Interviewer: What is the target?

Designer: A DUF4286 family protein from Novosphingobium sp., possibly just one domain of it.

Interviewer: The target sequence is MAKYVMVVPTAPTRGQDDDYNAWYDNVHVGEVCSIPGINSCRRFEAAPDSSPNDPPSPYLAIYEIETDDVDSVVAELSRQAGAGEMNMSPALDLEQARMWVYRQR

The starting binder is QEEEELTEAERRRIVEMLRRMLRAFRRRKREQPSRSAFFIFFLNAMMYLLRRVIRSGGGGEAEELLREAEEMFLQQ

Co-folded model of the target and the binder:
């Protein structure tokens, strides 16, 4: 098995930080981490005063993944979104969301 | 699991955002045919939100955008 991180900068819809954070913490993390191979998530707030470059988003989620087939993990995430098995919140500014996968050396 | 009703302002914001996102996705697909499963994830998330707008009483533009997103999904 190999280890990866999925790196997900996101932002709340303007003025909806509380709804966004509540949904992310109480609903979204659990749904994503229910996918086999996605083991945990840590969430972070940007520290722009301590960052030499502007952070890409006000919030960051880092998921830890361990799998023999990372493409299958991402495909299952996509399938659940399409089957309505993920509760996507309008408090998430979907336009600002980005997702990257990095493999642990 | 009760779905909260969207206000008219929320419906309008979502539709405007998804219109921009779908336009960007069509441009990206032509220039760099999708090679990322995340393209499919975002397309599905957009369709989810469009369906929610329609259920909340959103009108014809949300339905048009949903049809466009579904057509793009079927081309995958």
């Amino acid at each position: 098995m190999a280890k990866y991180v999925m790196v997900v900068p996101t932002a709340p819809t303007r003025g909806q930080d509380d709804d966004y954070n509540a949904w992310y913490d109480n609903v979204h993390v659990g749904e994503v981490c229910s996918i086999p191979g996605i083991n945990s998530c840590r969430r972070f707030e940007a520290a722009p005063d301590s960052s030499p470059n502007d952070p890409p988003s006000p919030y960051l989620a880092i998921y830890e993944i361990e799998t023999d087939d990372v493409d299958s993990v991402v495909a299952e995430l996509s399938r659940q979104a399409g089957a309505g098995e993920m509760n996507m919140s309008p408090a998430l500014d979907l336009e600002q969301a980005r997702m990257w996968v990095y493999r642990q050396r | 699991q009760e779905e909260e009703e969207l206000t008219e302002a929320e419906r309008r914001r979502i539709v405007e955002m998804l219109r921009r996102m779908l336009r960007a996705f069509r441009r990206r697909k032509r220039e760099q045919p999708s090679r990322s499963a995340f393209f499919i994830f975002f397309l599905n998330a957009m369709m989810y939100l469009l369906r929610r707008v329609i259920r909340s009483g959103g009108g014809g533009e949300a339905e048009e955008l949903l049809r466009e997103a579904e057509e793009m999904f079927l081309q995958q």

Where is the site?

Designer: It spans the target's helical stretch around Val74, Ser78 and Ala81, then Met88, Pro90, Leu94, Glu95 and Met99. These structures and outcomes all come from prediction, with no binding measured. Each variant is compared with the reference, the best design so far.

Interviewer: Take E10N with R52F. The binder's Glu10 grazes the target's Gln16, and Arg52 rests on Pro90. What happens to the interaction?

Designer: It is predicted to loosen. Asn10 hydrogen-bonds to Gln16 and Phe52 still meets Pro90, but the binder's Arg13 and Phe41 lose hydrogen bonds to the target, which may outweigh the gain.

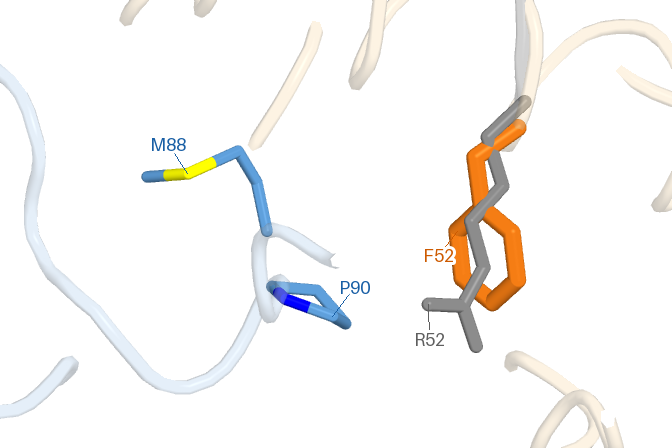
R52F beside the target's Met88 and Pro90, with the old side chain gray, the new one orange and target residues blue. Throughout, dashed lines are the polar contacts of just the one model drawn; the discussion ignores those that don't recur across predictions.

Interviewer: The binder's Leu6 lies on Pro90, while Ala37 touches Val74 and bonds to Ser78 through its backbone. Do L6A and A37S reduce the hold?

Designer: Yes, the modelled hold drops sharply, and no reliable arrangement emerges. Shortening leucine may remove useful nonpolar cover, though serine could also be responsible.

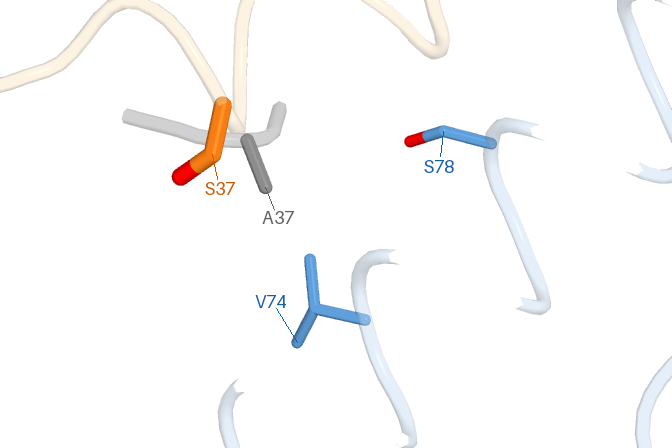
A37S with the target's Val74 and Ser78.

Interviewer: Do M17Y and L49F weaken binding? The binder's Met17 meets Asp93, Leu94 and Glu95, and Leu49 meets Met88.

Designer: Yes, greatly, in the prediction, which cannot place the binder with confidence. Either rigid ring might crowd a space suited to a more adaptable side chain.

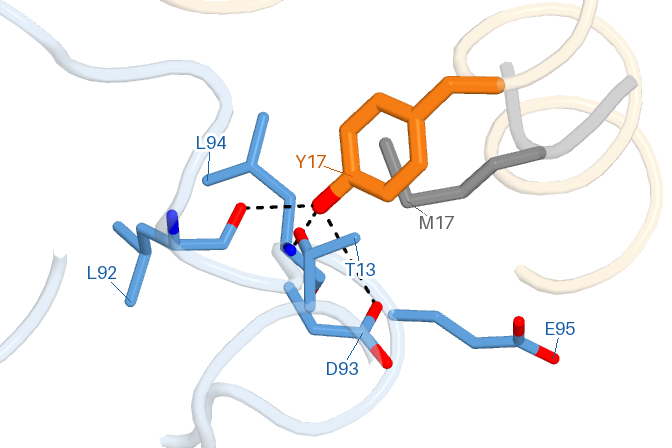
M17Y with the target's Thr13, Leu92, Asp93, Leu94 and Glu95.

Interviewer: Say what A37P and A45I do. Binder Ala37 contacts Val74 and Ser78, and Ala45 sits against Met88 and Leu94.

Designer: The computed interaction loosens considerably. Pro37 only brushes Val74, without the Ser78 bond, and Ile45 trades Met88 for Ala81. Proline may disturb the binder's second helix, or isoleucine may prop it away from the surface.

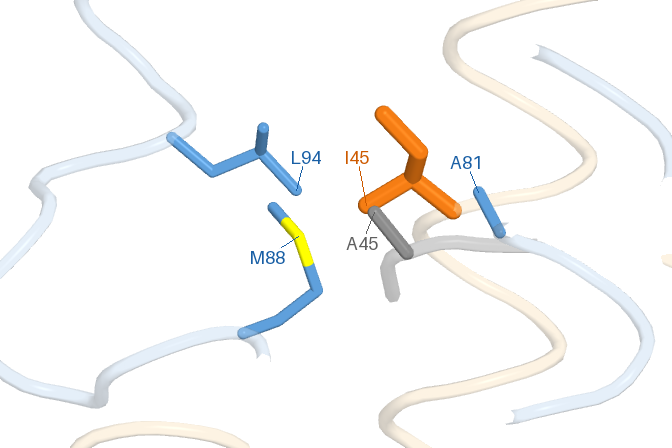
A45I with the target's Ala81, Met88 and Leu94.

Interviewer: The binder's Leu6 and Arg52 both lean on Pro90. Do L6A and R52K lessen its grip?

Designer: Yes, the expected grip is far poorer, with no dependable placement. Lysine keeps the charge but lacks arginine's flat end, so both swaps may thin the cover over Pro90.

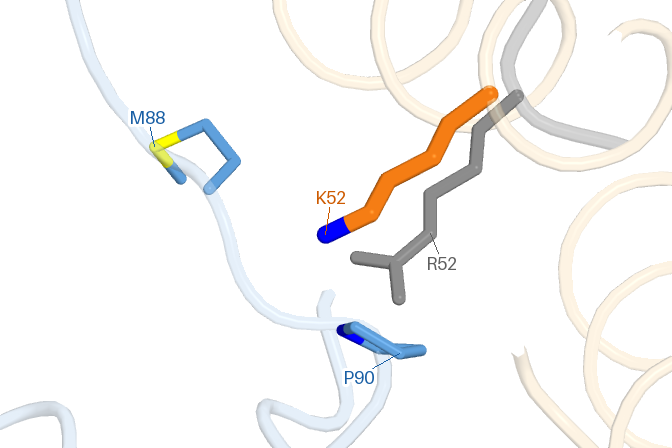
R52K with the target's Met88 and Pro90.

Interviewer: Binder Asn44 hydrogen-bonds to Ser78's backbone and touches Ala81 and Gly82. Tyr48 lies along Asn87 and Met88. Do N44A and Y48L weaken binding?

Designer: No, they strengthen predicted binding, and this becomes the reference. Ala44 keeps only Ala81, while Leu48 nestles among Ala81, Gly84, Met86 and Met88. Together, the smaller nonpolar side chains probably fit well enough to offset the lost hydrogen bond.

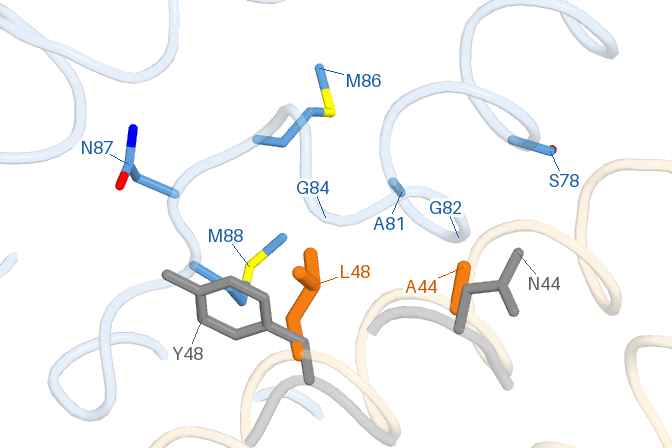
Y48L and N44A with the target's Ser78, Ala81, Gly82, Gly84, Met86, Asn87 and Met88.

Interviewer: What do A37R and F42L do? Binder Ala37 now just skims Val74 and Ser78, and Phe42 covers Leu94, Ala97, Arg98 and Met99.

Designer: Nothing notable; the modelled interaction holds, and the reference stays. Arg37 reaches Val74 and forms a salt bridge with Asp71, while Leu42 retains only Leu94. The new charge pairing brings no evident net benefit.

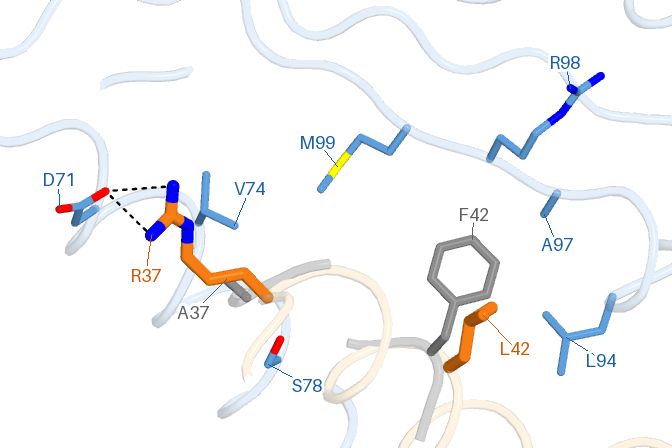
F42L and A37R with the target's Asp71, Val74, Ser78, Leu94, Ala97, Arg98 and Met99.

Interviewer: Binder Ile14 grazes Pro90, and Leu48 fills the patch from Ala81 to Met88. Do I14F and L48T reduce the hold?

Designer: Yes, the predicted hold falls steeply. Phe14 settles on Pro90, but Thr48 reaches only Met88, which the binder's Leu49 loses. Threonine seems too short and polar for that patch, although phenylalanine may share the blame.

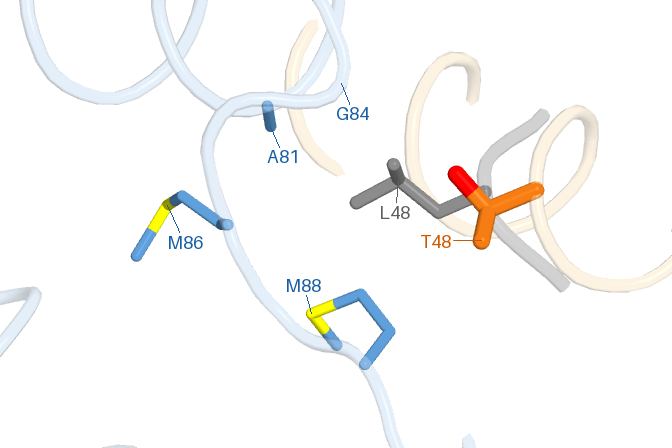
L48T with the target's Ala81, Gly84, Met86 and Met88.

Interviewer: Do L48R and R51A weaken binding? Binder Leu48 occupies that same patch, and Arg51 hardly reaches Gly82.

Designer: Yes, severely, as computed, leaving the binder's position uncertain. A charge among those methionines is a plausible cause, but losing Arg51 could matter too.

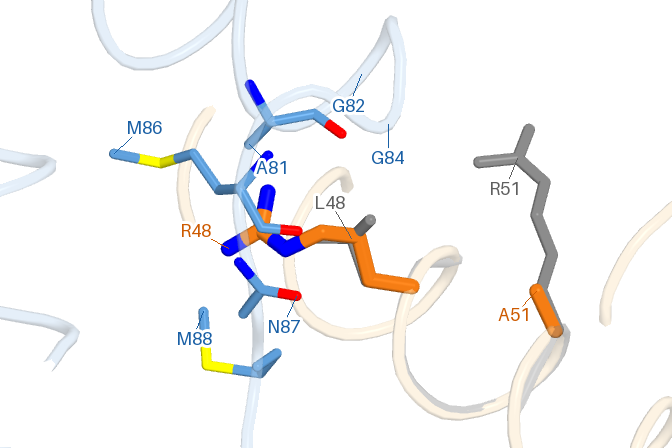
L48R and R51A, laid onto the earlier design's pose, with the target's Ala81, Gly82, Gly84, Met86, Asn87 and Met88.

Interviewer: Say what E5P and F42L do. Binder Glu5 has no lasting target contact, and Phe42 spans Leu94 and Ala97 through Met99.

Designer: The predicted interaction is about level, so neither is kept. Pro5 also stays clear, and Leu42 again keeps just Leu94. In both F42L variants the binder's Phe38 picks up Ala97 and Ala45 picks up Met88, suggesting that neighbours compensate.

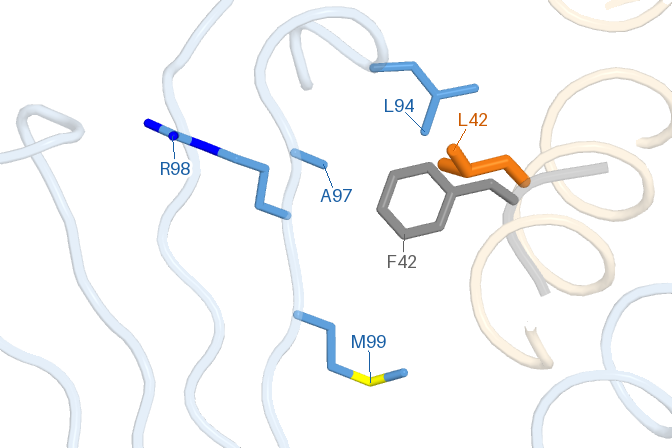
F42L with the target's Leu94, Ala97, Arg98 and Met99.

Interviewer: Binder Glu10 brushes Gln16, and Phe38 rests on Arg98 and Met99. Do E10T and F38Y cost any grip?

Designer: No, the expected grip is essentially unaffected, and the reference stands. Thr10 skims Pro90 and Tyr38 keeps Met99. Both positions appear to have some latitude.

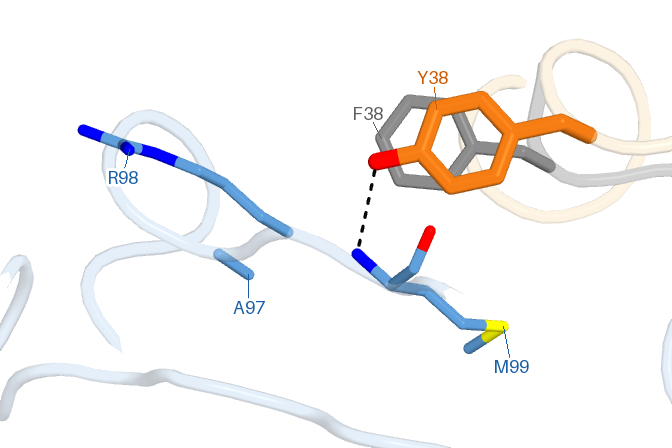
F38Y with the target's Ala97, Arg98 and Met99.

Interviewer: Do I14N and L49D weaken binding? Binder Ile14 lightly touches Pro90, and Leu49 lies against Met88 and Leu94.

Designer: Yes, modelled binding is much weaker, with no trustworthy complex. Burying aspartate against greasy side chains is probably costly, and asparagine removes nonpolar surface as well.

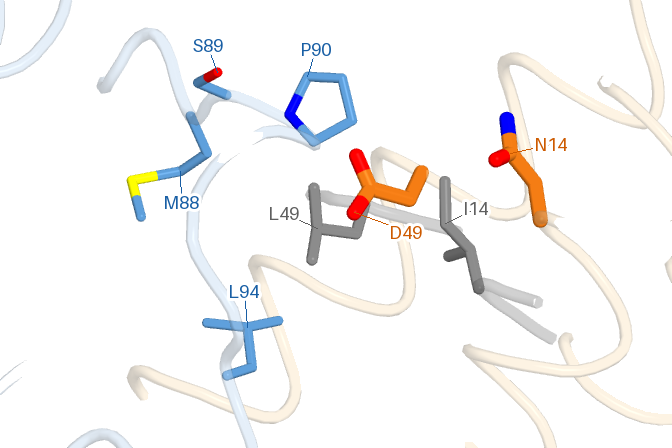
L49D and I14N with the target's Met88, Ser89, Pro90 and Leu94.

Interviewer: What about A37Y with F38L? Binder Ala37 skims Val74 and Ser78, while Phe38 meets Arg98 and Met99.

Designer: They tighten the predicted interaction, giving a new reference. Neither Tyr37 nor Leu38 holds a consistent target contact here, so the contacts don't explain the gain.

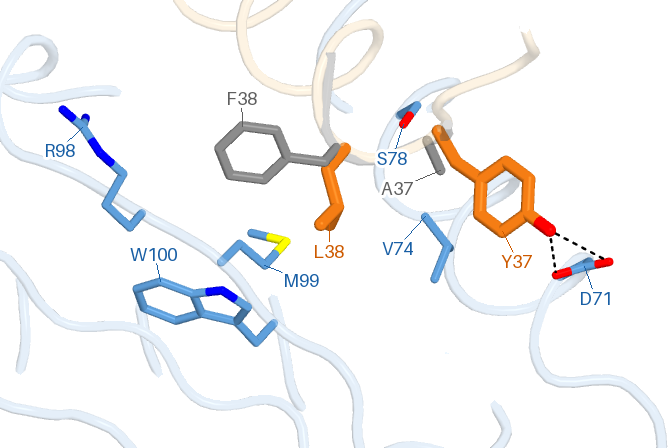
F38L and A37Y with the target's Asp71, Val74, Ser78, Arg98, Met99 and Trp100.

Interviewer: Binder Leu18 just reaches Leu94, and Ala44 sits on Ala81. Do L18P and A44L reduce the hold?

Designer: Yes, the computed hold is far weaker, and no convincing fit appears. Proline could break the binder's first helix, or leucine could be too bulky opposite Ala81.

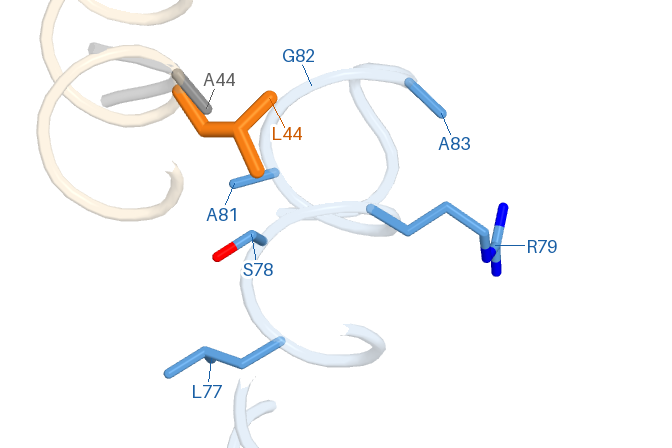
A44L, laid onto the earlier design's pose, with the target's Leu77, Ser78, Arg79, Ala81, Gly82 and Ala83.

Interviewer: Binder Arg20 forms a salt bridge with Glu95, and Arg52 rests on Pro90. Do R20S and R52K weaken binding?

Designer: Yes, by a wide margin in the prediction, with no settled placement. Serine cannot make that salt bridge. Still, both variants carrying R52K fare badly, so the bridge may not be the whole story.

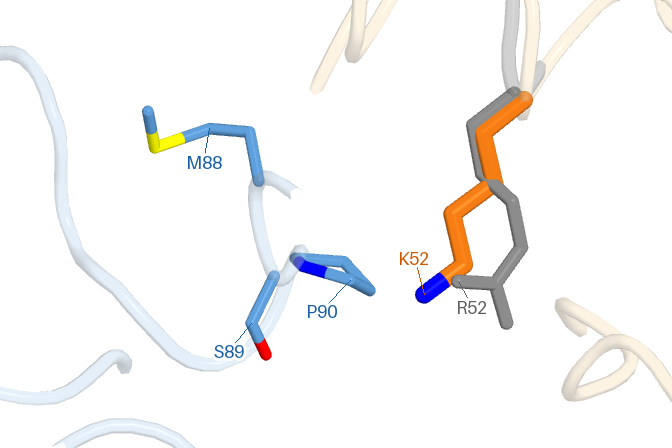
R52K, laid onto the earlier design's pose, with the target's Met88, Ser89 and Pro90.

Interviewer: Say what R11K and I40D do. Binder Arg11 makes no regular target contact, and Ile40 leans on Ser78.

Designer: The modelled interaction tightens, and both are carried forward. Lys11 stays clear and Asp40 merely grazes Ser78. However, the binder's Tyr37 now meets Ala75 and bonds to Ser78 through its backbone, and Leu38 reaches Val74. That end of the helix may seat better, though neither swap can be credited alone.

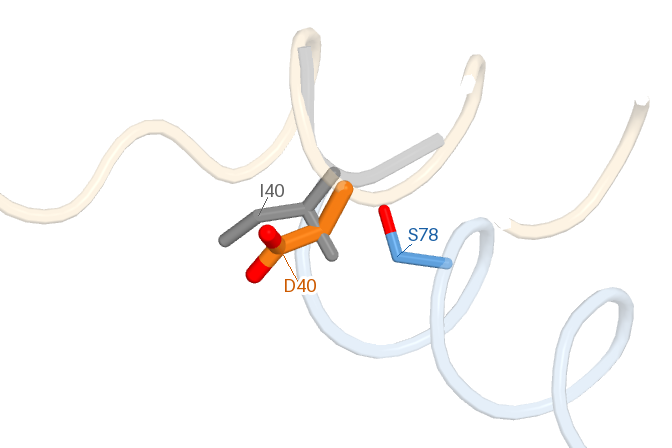
I40D with the target's Ser78.

Interviewer: Which design comes out best overall?

Designer: That last one, carrying R11K, A37Y, F38L, I40D, N44A and Y48L. Its predicted binding is far better than the start's, and its interface is modelled with confidence.

Its sequence is QEEEELTEAEKRRIVEMLRRMLRAFRRRKREQPSRSYLFDFFLAAMMLLLRRVIRSGGGGEAEELLREAEEMFLQQ

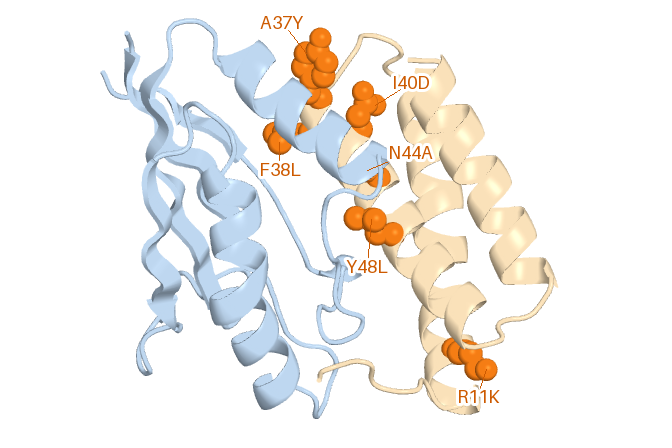
The final complex, with the target pale blue, the binder pale orange and side chains that differ from the start as orange spheres.

Interviewer: So what does this target want from a binder?

Designer: The predictions favor a largely nonpolar face on the binder's second helix. Tyr37 and Leu38 cover the target's Val74, and Phe41 spans Leu77, Ser78, Ala81 and Met99. Position 42 takes phenylalanine or leucine against Leu94. Alanines suit 44 and 45, and leucines suit 48 and 49 around Met88, while position 40 accepts aspartate.

Around that face, they favor keeping the binder's Leu6, Arg13 and Arg52 on Pro90, Met17 and Met21 by Glu95, and Arg20 paired with that glutamate.

They disfavor polar or charged residues at 48 and 49, extra bulk at 17, 44, 45 or 49, prolines in the helices, and trimming the side chains at 6, 20 or 52. Since every swap comes in a pair, each of those cautions remains an inference.